Designing a minibinder against Salmonella SsaO

Our target is the Salmonella secretion system apparatus protein SsaO.

Target sequence: METLLEIIARREKQLRGKLTVLDQQQQAIITEQQICQTRALAVSTRLKELMGWQGTLSCHLLLDKKQQMAGLFTQAQSFLTQRQQLENQYQQLVSRRSELQKNFNALMKKKEKITMVLSDAYYQS

Starting binder: MIAEFLRDLLSFLRRASAPPSSREPLEEAKRAARRALESGSDEAFIRAFLSWLSAPDTGTFRFSR

Co-folded model of the target and the binder:
């Protein structure tokens, strides 16, 4: 037969495990956000450099530059979309972590009360 | 930051002198960039700018300083 403190200890271990997994997931998203931001910045920088050209262009040279700009513009849009998706995912994890932290804190208060009750019962005996 | 990028793109487009066959796609991109700056919406500009980038060109473009 399992005691109340043994049940609480098992629940505590489960909650600590879930919090650890969430922390790992949040860190993975932060890393992906940093990579995405770096790539978006590099693409934006190259697009600005291409927009700095001047002079007279034949249709062949213009086509080449337009193709480069179109590719970079599409990549920049893709990275901005990905960045928003990662931010949404991150906010969902923040909310979930806050819920688990509240559950963990409540369990620790319950554990403390039970420990005090058992301690008082021991000294009264 | 998006507004700064759109202003740079509009400035870039305004430097171009297009031959008649390419003039309307360029002017549409300029109008869409102004609209995006005023409203904060990028959708119409993205469509017009990509359309300009894929338009076939004949003749010679000039990009001033």

All the structures and binding effects here are computed rather than measured, so they may be mistaken.

1. We begin with F5Y/R15A/L53R. Binder Phe5 rests against target Leu47 and Phe73, Arg15 hydrogen-bonds to the target backbone at Met51 and Trp53, and Leu53 touches target Lys66 and Ala70. The design ranks far worse than the start, which we keep. No reliable binding position emerges, perhaps because the hydrogen bonds vanish while a positive charge arrives beside Lys66.

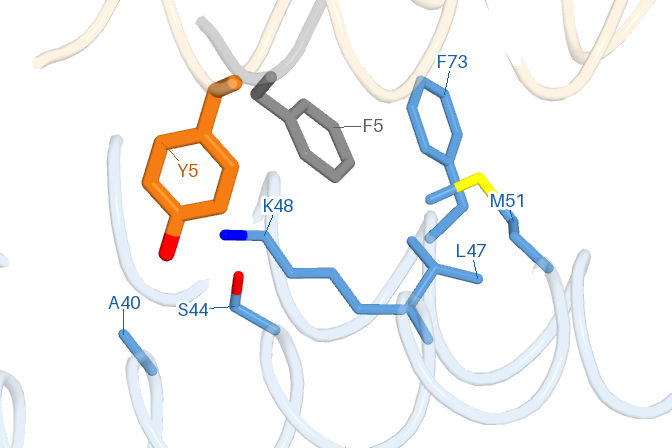
F5Y overlaid on the earlier pose, with the old side chain gray, the new one orange and target residues, including Leu47 and Phe73, blue. Here and below, any dashes link polar atoms that lie close in one sampled model; the text counts only contacts that most of the models share.

2. Next comes F5I/F61W/F63W. Besides Phe5, this changes the binder's strand, where Phe61 and Phe63 pair with the backbone of target Leu57 and Gly55 and together cover target Trp53, Leu57 and Leu62. The predicted effect is positive, making this the best design so far. Ile5 meets target Ser44 and Leu47, the tryptophans preserve the strand contacts, and binder Trp52 gains target Leu62 and Met69. Larger rings may fill the surface better, though no single mutation can take the credit.

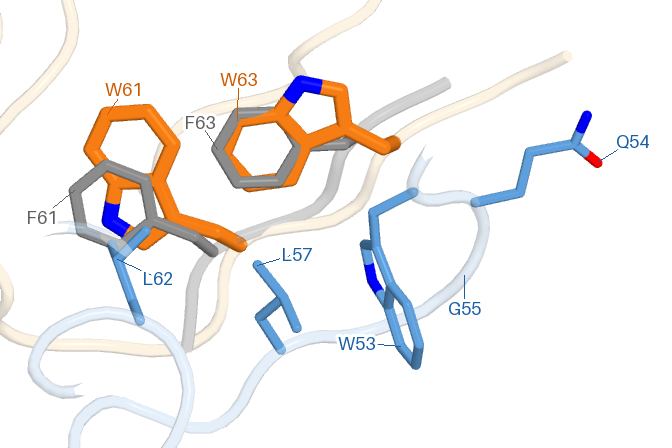
F61W/F63W beside target Trp53, Gly55, Leu57 and Leu62.

3. Now consider F12M/D57E/R62S. Binder Phe12 touches target Met51, Asp57 forms a salt bridge with target Lys66, and Arg62 grazes target Gly55 and Thr56. This ranks far worse and is dropped. Glu57 keeps the salt bridge, but Met12 and Ser62 make no lasting contact, the binder shifts, and its first helix loses other contacts. The Phe12 ring may help seat that helix.

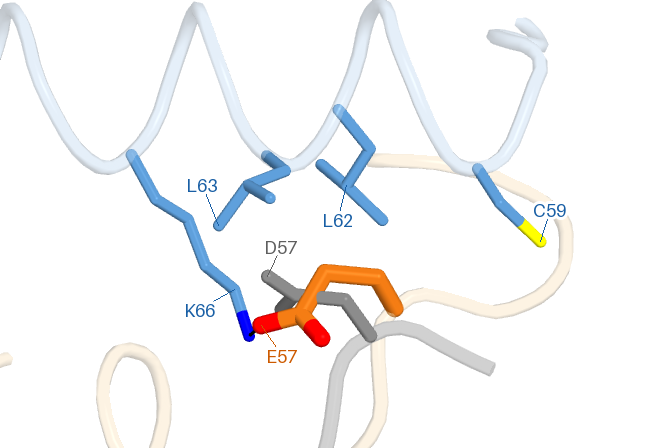
D57E near target Leu62, Leu63 and Lys66.

4. L53I/W63G changes binder Leu53, against target Lys66 and Ala70, and binder Trp63, against target Trp53, Leu57 and Leu62. The predicted effect is strongly negative, so design 2 stays. The binder cannot be placed with confidence. Glycine probably empties a hydrophobic site and loosens the strand, although the branching of Ile53 could also hurt.

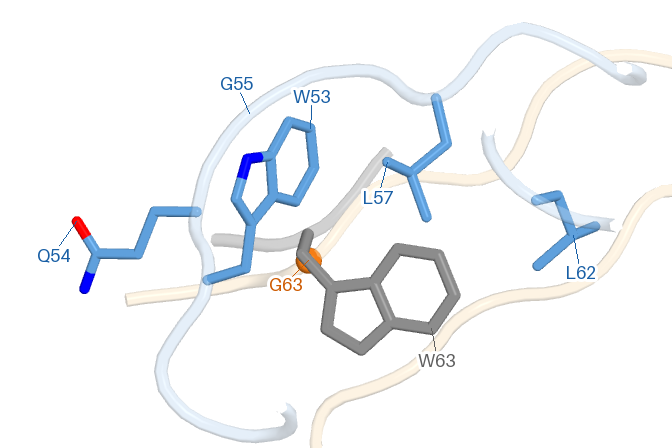
W63G beside target Trp53, Leu57 and Leu62.

5. In I2E/P56Q, we replace binder Ile2, which touches target Leu80, and Pro56, which only brushes target Lys66. The design ranks far worse and is set aside. Its placement is uncertain. A charge beside leucine may be unfavorable, and losing proline may slacken the loop.

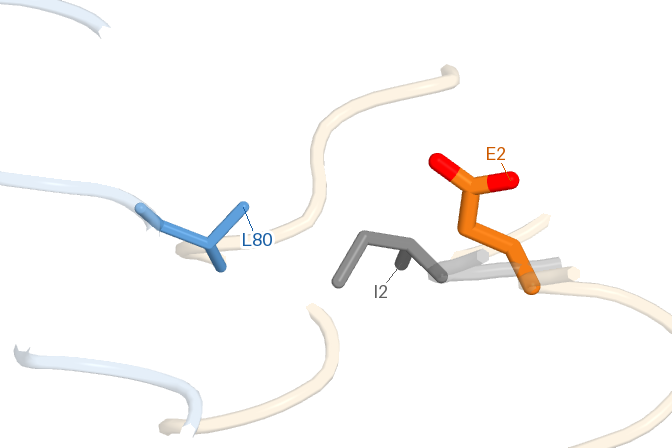
I2E next to target Leu80.

6. I2A/I5E/G59W follows. Binder Ile2 and Ile5 lie against target Leu80, Ser44 and Leu47, while Gly59 skims target Leu57 and Cys59. The predicted effect is large and negative, and we keep none of it. No convincing complex forms, plausibly because the first helix loses hydrophobic surface or tryptophan crowds the loop.

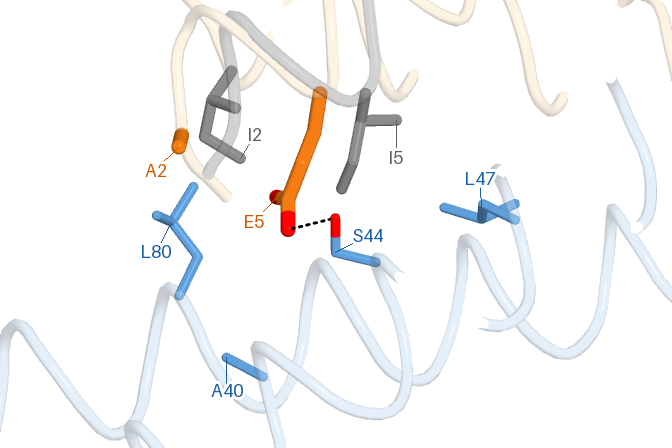
I2A/I5E with target Ser44, Leu47 and Leu80.

7. Take D42E/W52F/W63F. Binder Asp42 touches target Leu80, Trp52 spans target Leu62, Lys66 and Met69, and Trp63 covers the patch around target Trp53. The ranking is essentially unchanged, and design 2 remains. Glu42 loses contact and both phenylalanines miss Leu62, but they keep their backbone hydrogen bonds and other packing. Smaller aromatic rings therefore seem adequate here.

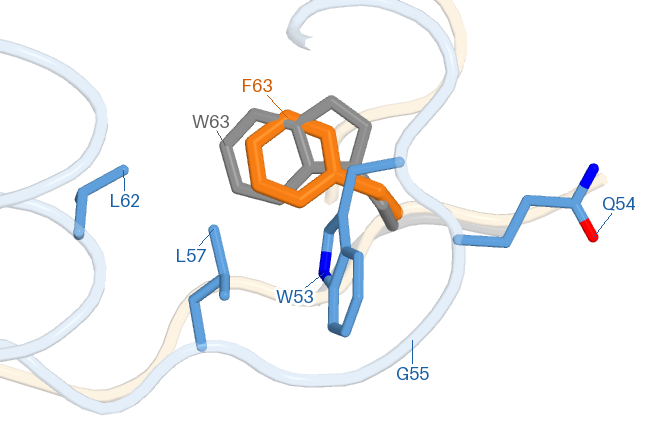
W63F beside target Trp53, Leu57 and Leu62.

8. With I5L/L9D/F45L, we change binder Ile5 on target Ser44 and Leu47, Leu9 on target Met51, and Phe45 on target Phe73 and Leu80. It ranks far worse and is discarded. There is no dependable pose to inspect, but aspartate against the nonpolar Met51 is a likely cause, since burying a charge is costly.

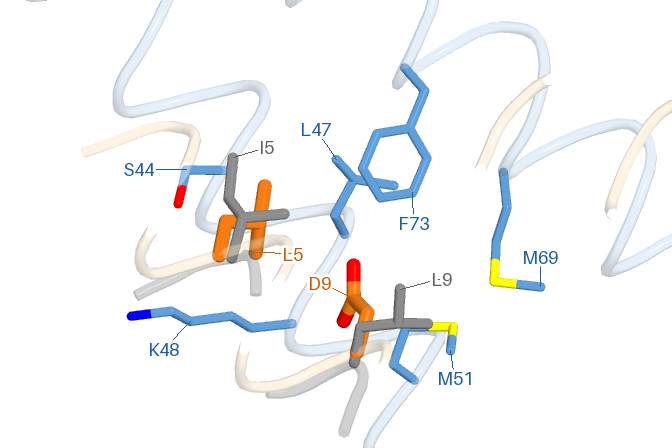
I5L/L9D near target Leu47, Met51 and Phe73.

9. L9I/W52M revisits binder Leu9, on target Met51, and Trp52, on target Leu62, Lys66 and Met69. The predicted effect is negative, so we stay with design 2. Ile9 keeps Met51 and adds target Phe73, whereas Met52 retains only its backbone bond to Lys66. Binder Phe49 and Trp63 also lose some packing. The missing ring at position 52 may be responsible.

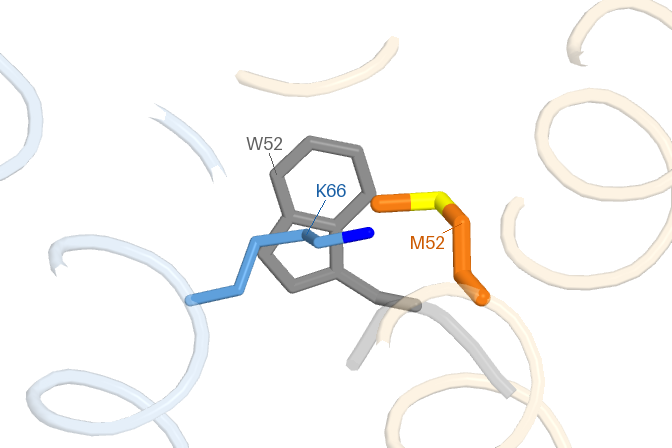
W52M at target Lys66, with the old binder overlaid on the new pose.

10. We turn to L9H/L53M/R65E. Binder Leu9 meets target Met51, Leu53 meets target Lys66 and Ala70, and Arg65 leans on target Gln54. This ranks far worse and is not kept. Met53 preserves its contacts, but His9 and Glu65 disengage. The binder shifts, losing first-helix contacts and bringing its Ser22 and Leu26 onto target Gln67. As in design 8, polarity at position 9 is a suspect.

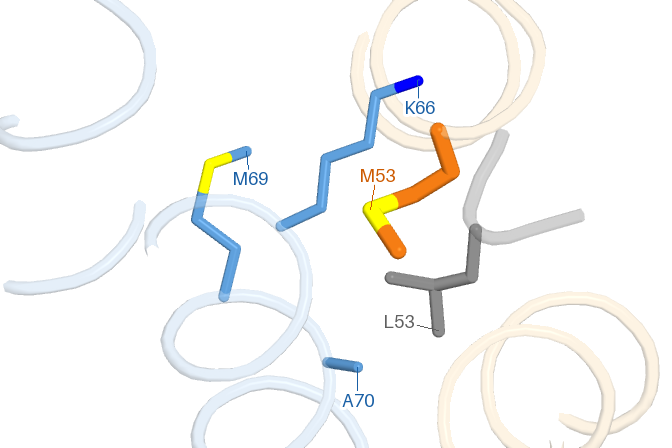
L53M among target Lys66, Met69 and Ala70.

11. W63Y/R65L alters the binder's tail, where Trp63 covers target Trp53, Leu57 and Leu62 and Arg65 touches target Gln54. It ranks worse, leaving design 2 in place. Leu65 still reaches Gln54, while Tyr63 loses Leu62. Phenylalanine loses that same contact in design 7 without an evident penalty, so the contacts alone do not explain this result.

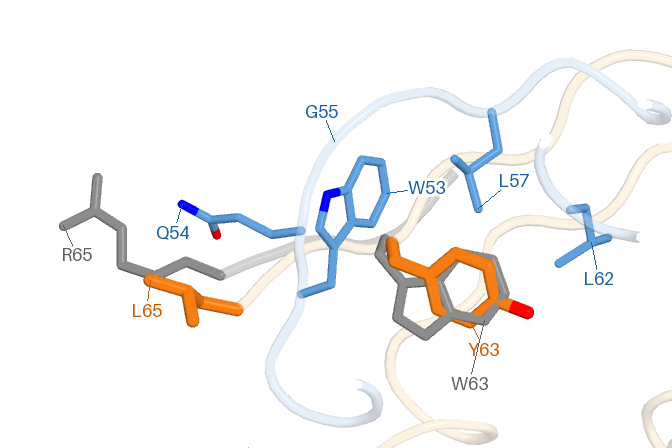
W63Y/R65L near target Trp53, Gln54 and Leu57.

12. In D57V/R62T, we replace binder Asp57, which touches target Leu62 and pairs its charge with target Lys66, and Arg62, which grazes the target strand. The design ranks better and becomes the best design so far. Val57 nestles against target Leu62, Leu63 and Lys66, Thr62 hydrogen-bonds to target Thr56, and binder Leu53 gains a backbone bond to Lys66. Together, these gains apparently outweigh the lost salt bridge.

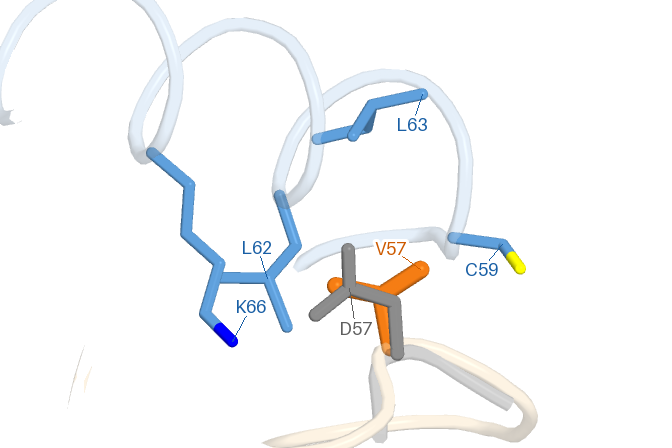
D57V among target Leu62, Leu63 and Lys66.

13. From there we try I2L/T60N. Binder Ile2 contacts target Leu80, and Thr60 lightly touches target Thr56 and Leu57. The predicted effect is strongly negative, and design 12 stays. Asn60 settles on Thr56, but Leu2 makes no stable contact, and binder Phe45, Ile46 and Trp63 lose packing. Either mutation might be disturbing the wider fit.

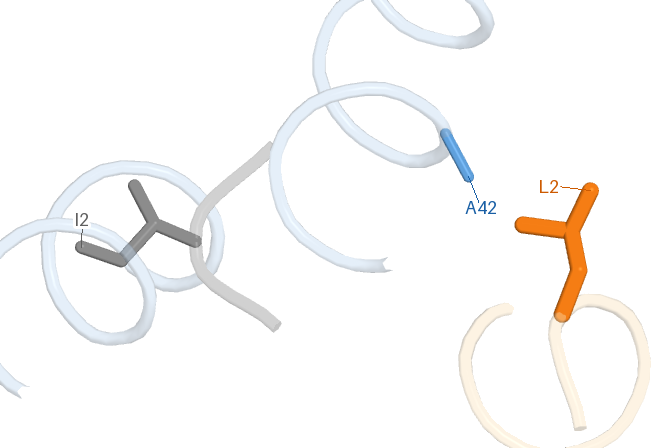
I2L with target Ala42, the old binder overlaid on the new pose.

14. I46Y/A55G changes binder Ile46, against target Phe73 and Gln77, and Ala55, whose backbone bonds to target Lys66. It ranks about the same and is not carried forward. Tyr46 keeps Phe73, and Gly55 keeps the bond, which needs no side chain. Gains and losses nearby seem to cancel.

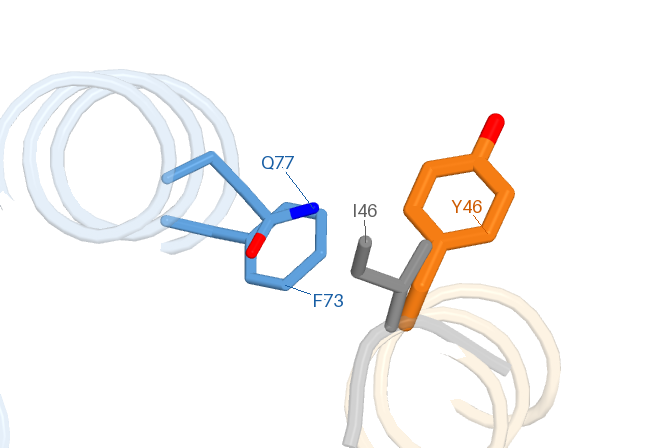
I46Y beside target Phe73 and Gln77.

15. Next is I2L/L50N, replacing binder Ile2 on target Leu80 and Leu50 on target Phe73. The predicted effect is positive, and this becomes the best design so far. Asn50 only brushes Phe73, but binder Leu2 and Ile5 now reach it, and Leu2 also holds Leu80, while binder Phe45 leaves both. Binder Gly59 gains a backbone bond with target Cys59. Since design 13 shares I2L, the partner mutation matters: T60N may be harmful, L50N helpful, or both.

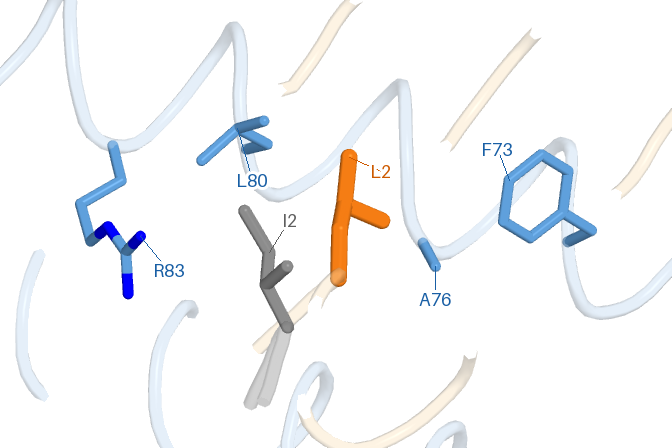
I2L near target Phe73, Ala76 and Leu80.

16. Consider F49R/V57W/G59L. Binder Phe49 lies across target Met51, Met69 and Phe73, Val57 touches target Cys59, Leu62 and Lys66, and Gly59 bonds to the backbone of that cysteine. The design ranks far worse and is dropped. No trustworthy pose results. Arginine probably puts charge into a hydrophobic patch, and the bulkier loop residues may not fit.

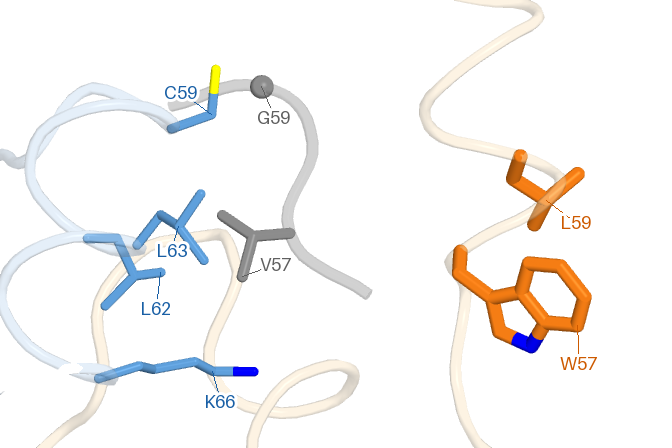
V57W/G59L overlaid on the earlier pose, near target Cys59, Leu62 and Lys66.

The best design overall is design 15, which carries I2L/F5I/L50N/D57V/F61W/R62T/F63W. It ranks far better than the start, and its interface is predicted with confidence.

Final binder: MLAEILRDLLSFLRRASAPPSSREPLEEAKRAARRALESGSDEAFIRAFNSWLSAPVTGTWTWSR

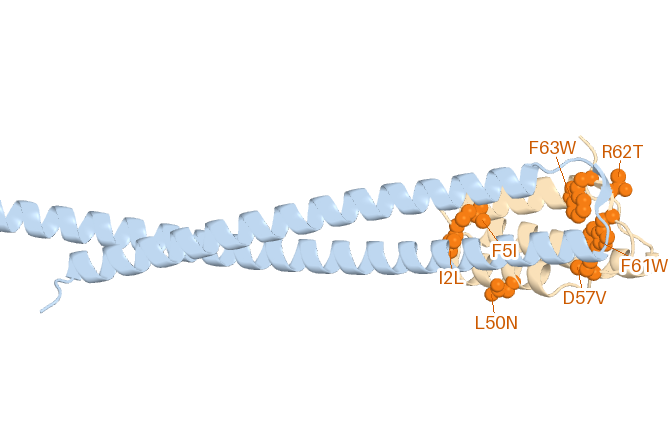
The final complex, with the target pale blue, the binder pale orange and side chains that differ from the start as orange spheres.

So what does SsaO want? The predictions favor hydrophobic cover for target Leu47, Met51, Met69, Phe73 and Leu80. The binder supplies it with aliphatic side chains at positions 2, 5, 9 and 53, aromatic rings at 12 and 49, and either kind at 46. Around target Leu62 and Lys66, they favor a ring at binder position 52 and a compact nonpolar residue at 57, with the binder's backbone hydrogen-bonding to the lysine.

They also favor a binder strand paired with target Gly55 and Leu57, carrying an aromatic residue at 61, threonine at 62, and tryptophan or phenylalanine at 63. Because the mutations come in groups, the cautions are inferences: avoid charge at binder positions 2, 5, 49 and 53, polar residues at 9, bulk at 59, and losing the rings at 12, 52 or 63.